Side-chain swaps in a nanobody designed against an SMI1/KNR4 family protein

The target is an SMI1/KNR4 family protein: MTLRYSIELIEEHDAVNFYSIHLSEEELSELERFFEKFPEGSPFDEDVDTIIAWLDKIGETGALERYFRYEGKYGDGVSAIPIETSNLRLYCIRLSDRILIFGNGGVKNCAAWQDSDTLAEYVEMLVDTSRFITSCLANGTLYMVDKEIIGNLNFSRDEKK

The starting nanobody, numbered sequentially rather than by an antibody scheme: EVQLVESGGGLVQPGGSLRLSCAASGFTIRYYAMYWVRQAPGKGLEWVSEIGKITNRTKYADSVEGRFTISRDNAKNTLYLQMNSLRPEDTAVYYCAKDPRSGNPRDLDELSRGQGTLVTVSS

Here is the predicted structure of the unmutated complex.
Amino acid sequence: MTLRYSIELIEEHDAVNFYSIHLSEEELSELERFFEKFPEGSPFDEDVDTIIAWLDKIGETGALERYFRYEGKYGDGVSAIPIETSNLRLYCIRLSDRILIFGNGGVKNCAAWQDSDTLAEYVEMLVDTSRFITSCLANGTLYMVDKEIIGNLNFSRDEKK
Amino acid sequence: EVQLVESGGGLVQPGGSLRLSCAASGFTIRYYAMYWVRQAPGKGLEWVSEIGKITNRTKYADSVEGRFTISRDNAKNTLYLQMNSLRPEDTAVYYCAKDPRSGNPRDLDELSRGQGTLVTVSS
């Protein structure tokens, strides 16, 4: 089955634009769906507040490389990078100091391997998306101007692996 | 059904203050970018202020920056506009508005907005 999705601008900040994966079947983007899972009054209120504060700082100052965990050779140009708190993880792609693409995320350690399977799917989606975008940037069908991604931001992938 | 109900407008002298409220129903204000826009007599809509849906970032039109403050109370599902140091040119019908969808900036005419509340700044 083919999963269709787009990369959608979600929030403009002075230094960084926040984009998100938006699945065609869903009303909300993946970033919005992440926050919807942790509504006000949940046990994760402090974690959510921390993520929001971090996003505010990034939006004000830039998606600077030092803000993100680097591991090894930065993978194969793949940047499914977590924004972490004590209990939550939110995954994104850092395209530049001025452009982030968010996926989804979830609880780090509350649910065992079932939540790990869910987080793995979110990471795989971002990894595939990063590869698609990297290919399009290399061949010129996408390009970046300041905080914007220019070109066709509609993608599809097979759900079977 | 999405509804937005503005209140708190009225007649005030130059230099005065007013606090506008916008009661939202049919959606959770926490998860949407929210706006104040205004329409002066005989003029088009003017964007005044916004508060971010993902973050608490606020933005203001140059004409009101430093005098107006947007905020929201998620527990009451209510948006506010504190207006200080009011001037005659602030006279307008004020509307709160909800971003109609995720993504790109939209024309002001495409925003879902309430009925408005009249603010008159006059001696």

Every structure and binding outcome here comes from computation, with no experimental measurement behind it.

1. The first mutant is R30F, in the binder's CDR1, where the arginine only grazes target residues F35, V48 and I52. The prediction for R30F is severely impaired binding. The mutant has no reliable placement on the target, so there are no new contacts to inspect. Phenylalanine looks like a natural partner for those hydrophobic residues, and the arginine's faint contacts don't explain the loss. The starting design remains the current lead.

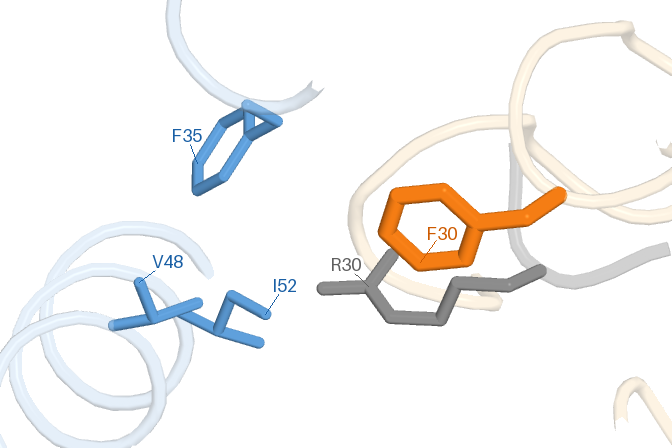
R30F beside target F35, V48 and I52, with the old side chain in gray, the new one in orange and the target's residues in blue. In every panel, a dashed line is a polar contact in that particular model; the text counts only contacts that most of the models share.

2. R30V puts a small, branched hydrophobic side chain in place of the same arginine, at the edge of target F35, V48 and I52. Against the target, this makes for a much worse predicted binder. Again the model cannot settle on a bound arrangement. Since valine is small, the bulk of phenylalanine is unlikely to be the whole story at this position.

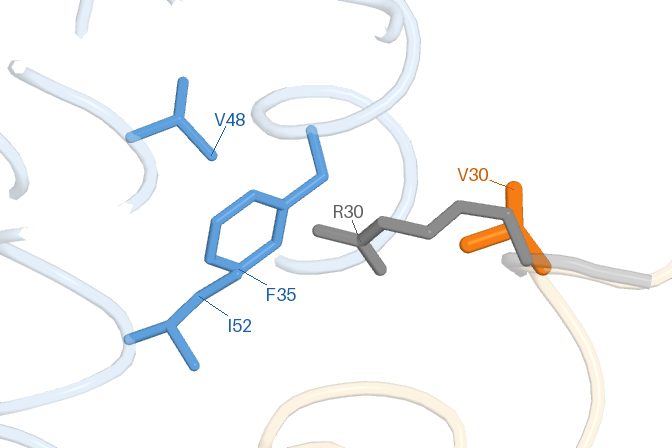
The R30V swap, with target F35, V48 and I52.

3. R57G removes a CDR2 side chain that rests against H13, in a target loop. Modelled with the target, this mutant is seemingly a weaker binder than the current lead, and its position is uncertain. Glycine has nothing to lay against the histidine ring and also makes a backbone more flexible, so either effect could be responsible.

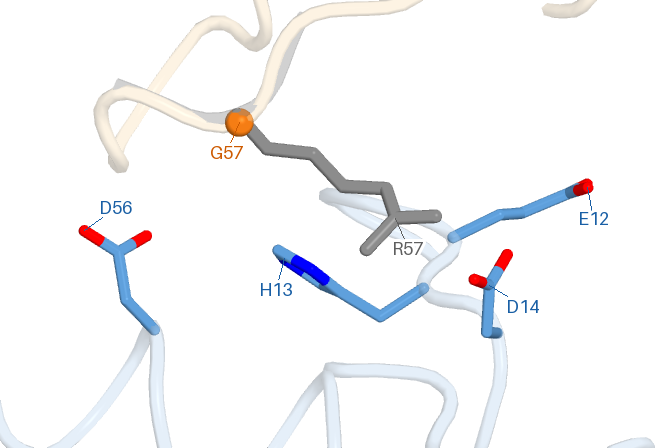
R57G near target E12, H13, D14 and D56.

4. T55Q lengthens a polar residue in CDR2. The threonine hydrogen bonds to target E11 through both backbone and side chain, bonds to D56, and sits against H13, L55 and D56. If this swap is made, the binder is expected to bind far worse. No trustworthy complex emerges. Glutamine can hydrogen bond too, but its longer reach probably fits poorly where threonine holds a hydroxyl and a methyl close to the backbone.

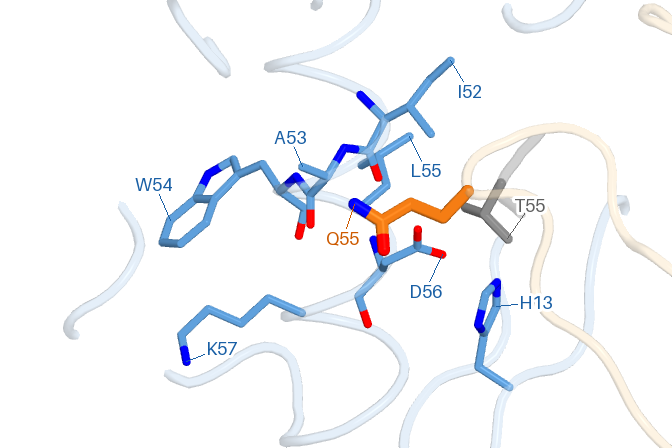
T55Q laid onto the earlier design's pose, among target residues including H13, I52, L55 and D56.

5. P105S changes a CDR3 proline that has no lasting contact with the target. The model reports greatly impaired binding and gives no dependable pose. Contacts can't account for this, though proline restricts the backbone and may help hold the loop in a useful shape.

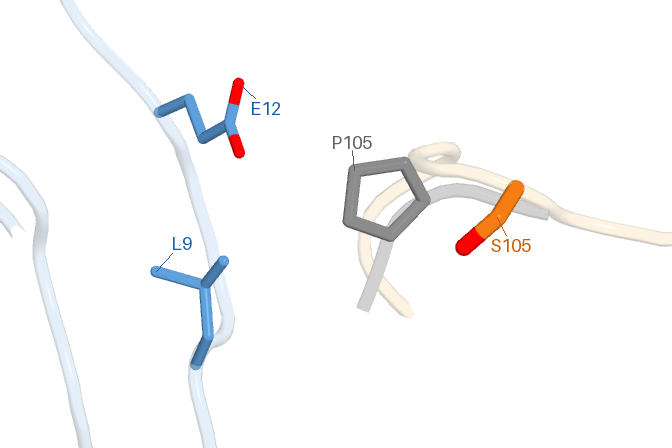
P105S shown with target L9 and E12.

6. G52R adds a long, positive side chain to CDR2, where the glycine just brushes target E11. The swap makes for an essentially unchanged binder in the prediction. R52 forms salt bridges with target E11 and D56, but the nanobody also sits differently on the target. The rearrangement, or the cost of stripping water from the charges, may cancel what the bridges offer. The swap is not kept.

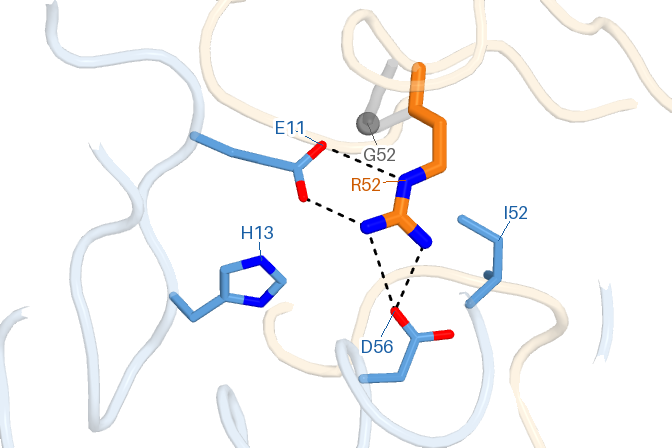
G52R with target E11, H13, I52 and D56.

7. R30W puts the largest aromatic side chain where arginine skims target F35, V48 and I52. In the modelled complex, the mutant appears to be a far weaker binder, with no convincing placement. Hydrophobic residues of very different sizes have now fared alike here. Arginine's charge or polarity may matter near this acidic target, although no direct contact shows that.

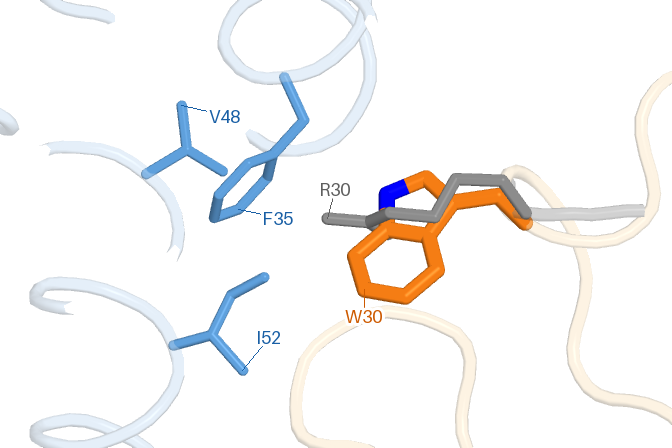
R30W overlaid on the earlier design's pose, next to target F35, V48 and I52.

8. R57L replaces the arginine lying against target H13 with an uncharged, hydrophobic residue. With this swap, the binder is predicted to bind about equally well. Leucine keeps the H13 contact. Taken with R57G, that suggests having a side chain against the ring matters more than having a charge. The current lead keeps R57.

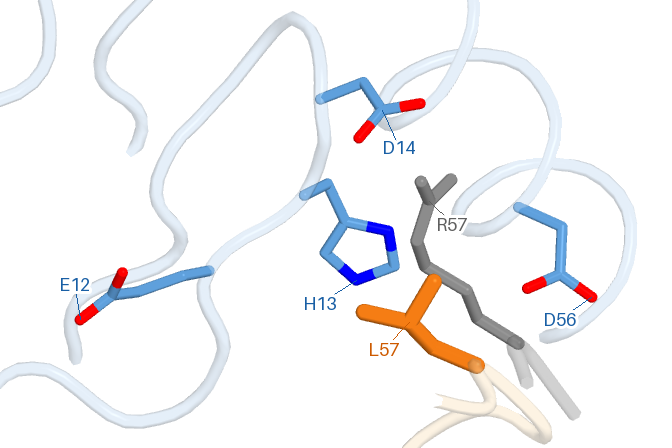
R57L alongside target E12, H13, D14 and D56.

9. I54K introduces a charge in CDR2, where isoleucine nestles against target I10, E11, L31 and F35 and bonds to E11 through its backbone. The computed result is heavily impaired binding, without a credible pose. Despite the nearby glutamate, this patch is mostly hydrophobic, and burying a lysine there is probably costly.

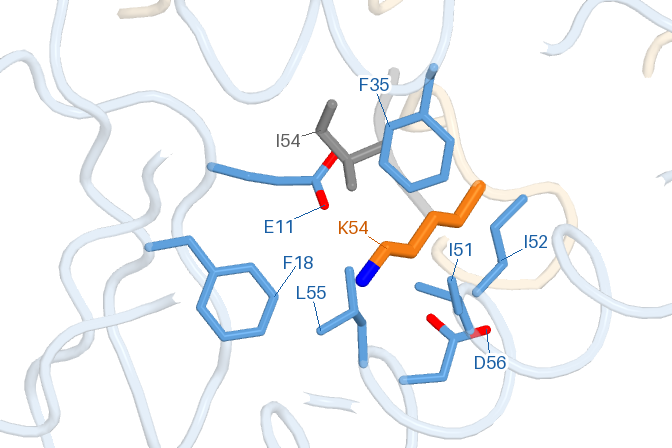
I54K placed on the earlier design's pose, with target residues including E11, F18, F35, I52 and L55.

10. K53S shortens a CDR2 lysine that lies against target I10 and E32, makes a salt bridge with E32, and bonds to E11 through its backbone. This makes for a better predicted binder, and the mutant becomes the current lead. Serine keeps the backbone bond, still touches E32, and replaces the salt bridge with a hydrogen bond. Elsewhere, binder Y32 gains a hydrogen bond to target E27 and contact with E27 and L28. The smaller residue may let CDR1 settle closer to that target loop.

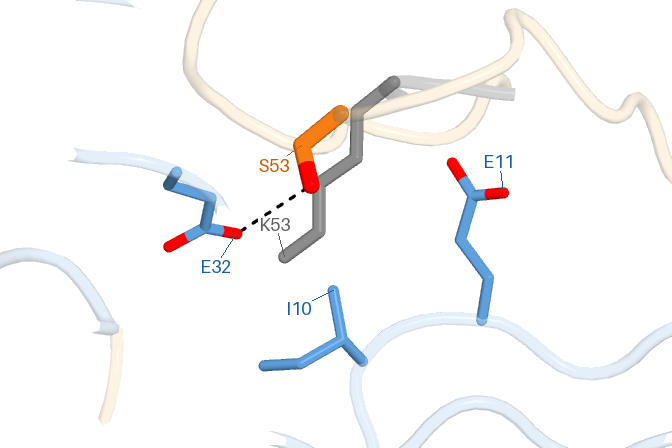
K53S with target I10, E11 and E32.

11. T28R, made on top of K53S, changes a CDR1 threonine with no consistent target contact. Modelled in complex, the mutant looks like a much weaker binder than the current lead and cannot be placed with confidence. The contacts offer no explanation, but extra positive charge is evidently no automatic gain against an acidic target.

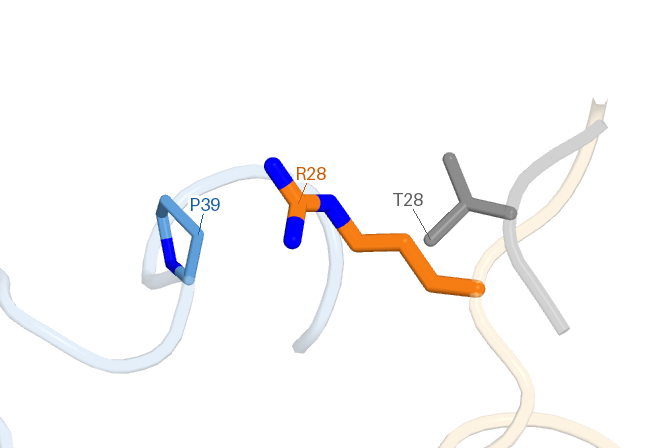
T28R shown with target P39.

12. R101K exchanges one positive residue for another in CDR3, where the arginine leans on target E27 and forms a salt bridge with E32. With lysine there, the binder is expected to bind better, so R101K joins K53S in the current lead. K101 keeps both interactions and also reaches target L28. Its slimmer tip plausibly fits this loop more easily than arginine's broad, flat one.

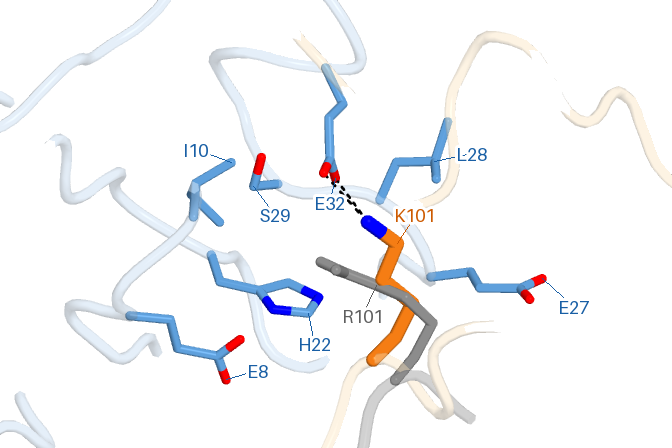
R101K among target residues including H22, E27, L28 and E32.

13. I54H puts a polar ring in place of the isoleucine, which in the current lead touches target I10, E11, L31, E32 and F35 and keeps its backbone bond to E11. The model returns sharply impaired binding and no well-defined complex. As with lysine, the likely trouble is a polar, differently shaped side chain on a surface suited to a branched hydrocarbon. I54 stays.

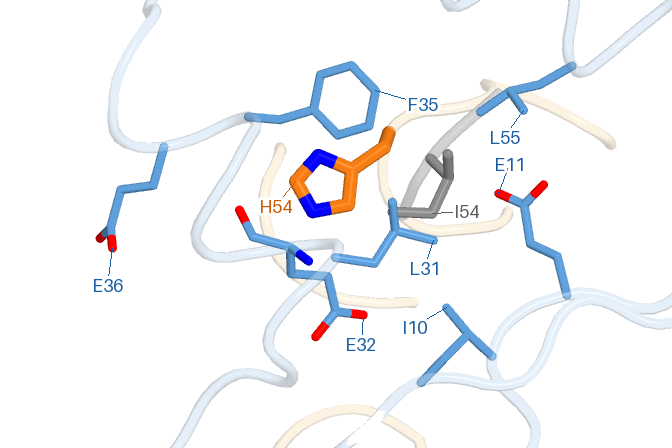
I54H superimposed on the earlier design's pose, with target residues including I10, E11, L31, E32 and F35.

14. N104Y places an aromatic residue in CDR3, where asparagine makes no persistent contact with the target. The swap makes for a far better predicted binder and is carried into the current lead. Y104 lies against L9 and I10 on a target strand and forms a backbone-to-backbone hydrogen bond with L9. Binder K101 now touches target H22 and bonds to the backbone of S24, while the backbone of binder S102 bonds to H22. In exchange, the binder loses Y32's packing against E27 and the salt bridges from K98 to E27 and from K101 to E32. The ring probably anchors CDR3 along the strand, and that fit seems worth more than the lost charge pairs.

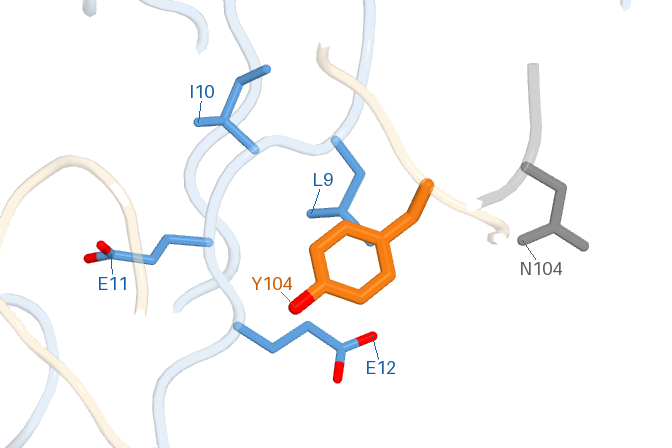
N104Y with the old binder laid onto the new pose, beside target L9, I10, E11 and E12.

15. R57K changes an arginine that by now rests on target H13, bonds to the backbone of E12 and forms a salt bridge with D14. With this swap, the binder is predicted to bind about as well as the current lead. Lysine keeps the H13 and D14 interactions, loses the E12 bond and touches E11. This again fits a position that mainly needs a side chain reaching H13. The swap is not carried forward.

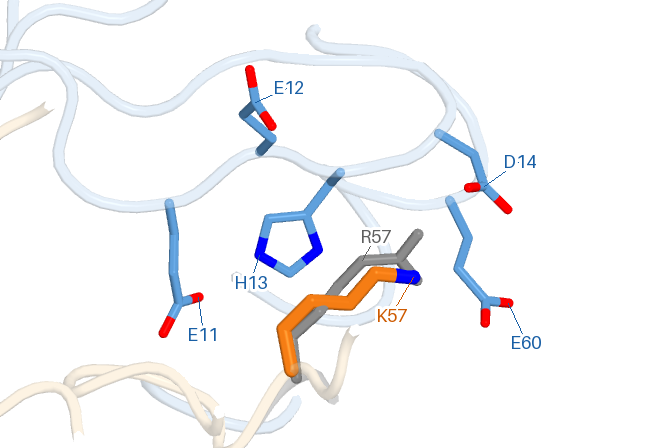
R57K near target E11, E12, H13 and D14.

The best design overall carries K53S, R101K and N104Y, has a confidently modelled interface, and is predicted to bind far better than the start: EVQLVESGGGLVQPGGSLRLSCAASGFTIRYYAMYWVRQAPGKGLEWVSEIGSITNRTKYADSVEGRFTISRDNAKNTLYLQMNSLRPEDTAVYYCAKDPKSGYPRDLDELSRGQGTLVTVSS

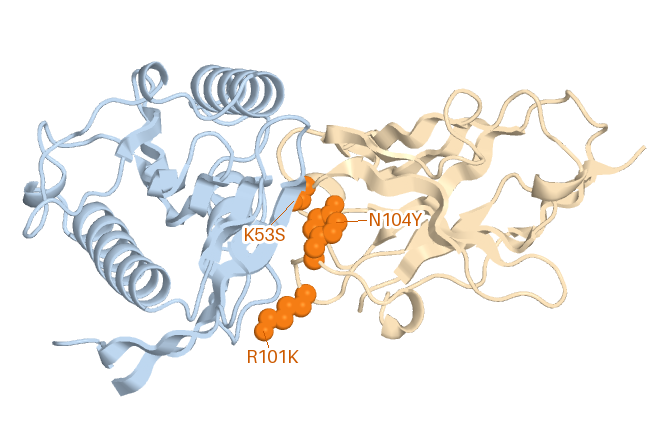
The whole final complex, with the target in pale blue, the binder in pale orange and the side chains that differ from the start as orange spheres.

The predictions favor an interface built around CDR2, where the backbone of binder residues 53 to 55 hydrogen bonds to target E11. Position 53 does best with a small polar serine facing target E32, position 54 with a hydrophobic isoleucine against I10, L31 and F35, and position 55 with a compact threonine. Position 57 accepts arginine, lysine or leucine, each of which reaches target H13.

In CDR3, they favor lysine at 101 beside target H22 and E27, and especially tyrosine at 104 against L9 and I10. The model also has binder Y31 on target F35 and E36, Y32 at E27 and L28, K59 paired with E12, and S102 bonded to H22, E27 and E32, though no swap tests these positions.

The predictions argue against hydrophobic replacements for binder R30, charged or polar residues at 54, glutamine at 55 and glycine at 57. T28R and P105S are also costly, so a residue without target contacts is not necessarily free to change. Although the target is acidic, close fit and hydrogen bonding appear to count for more than additional salt bridges.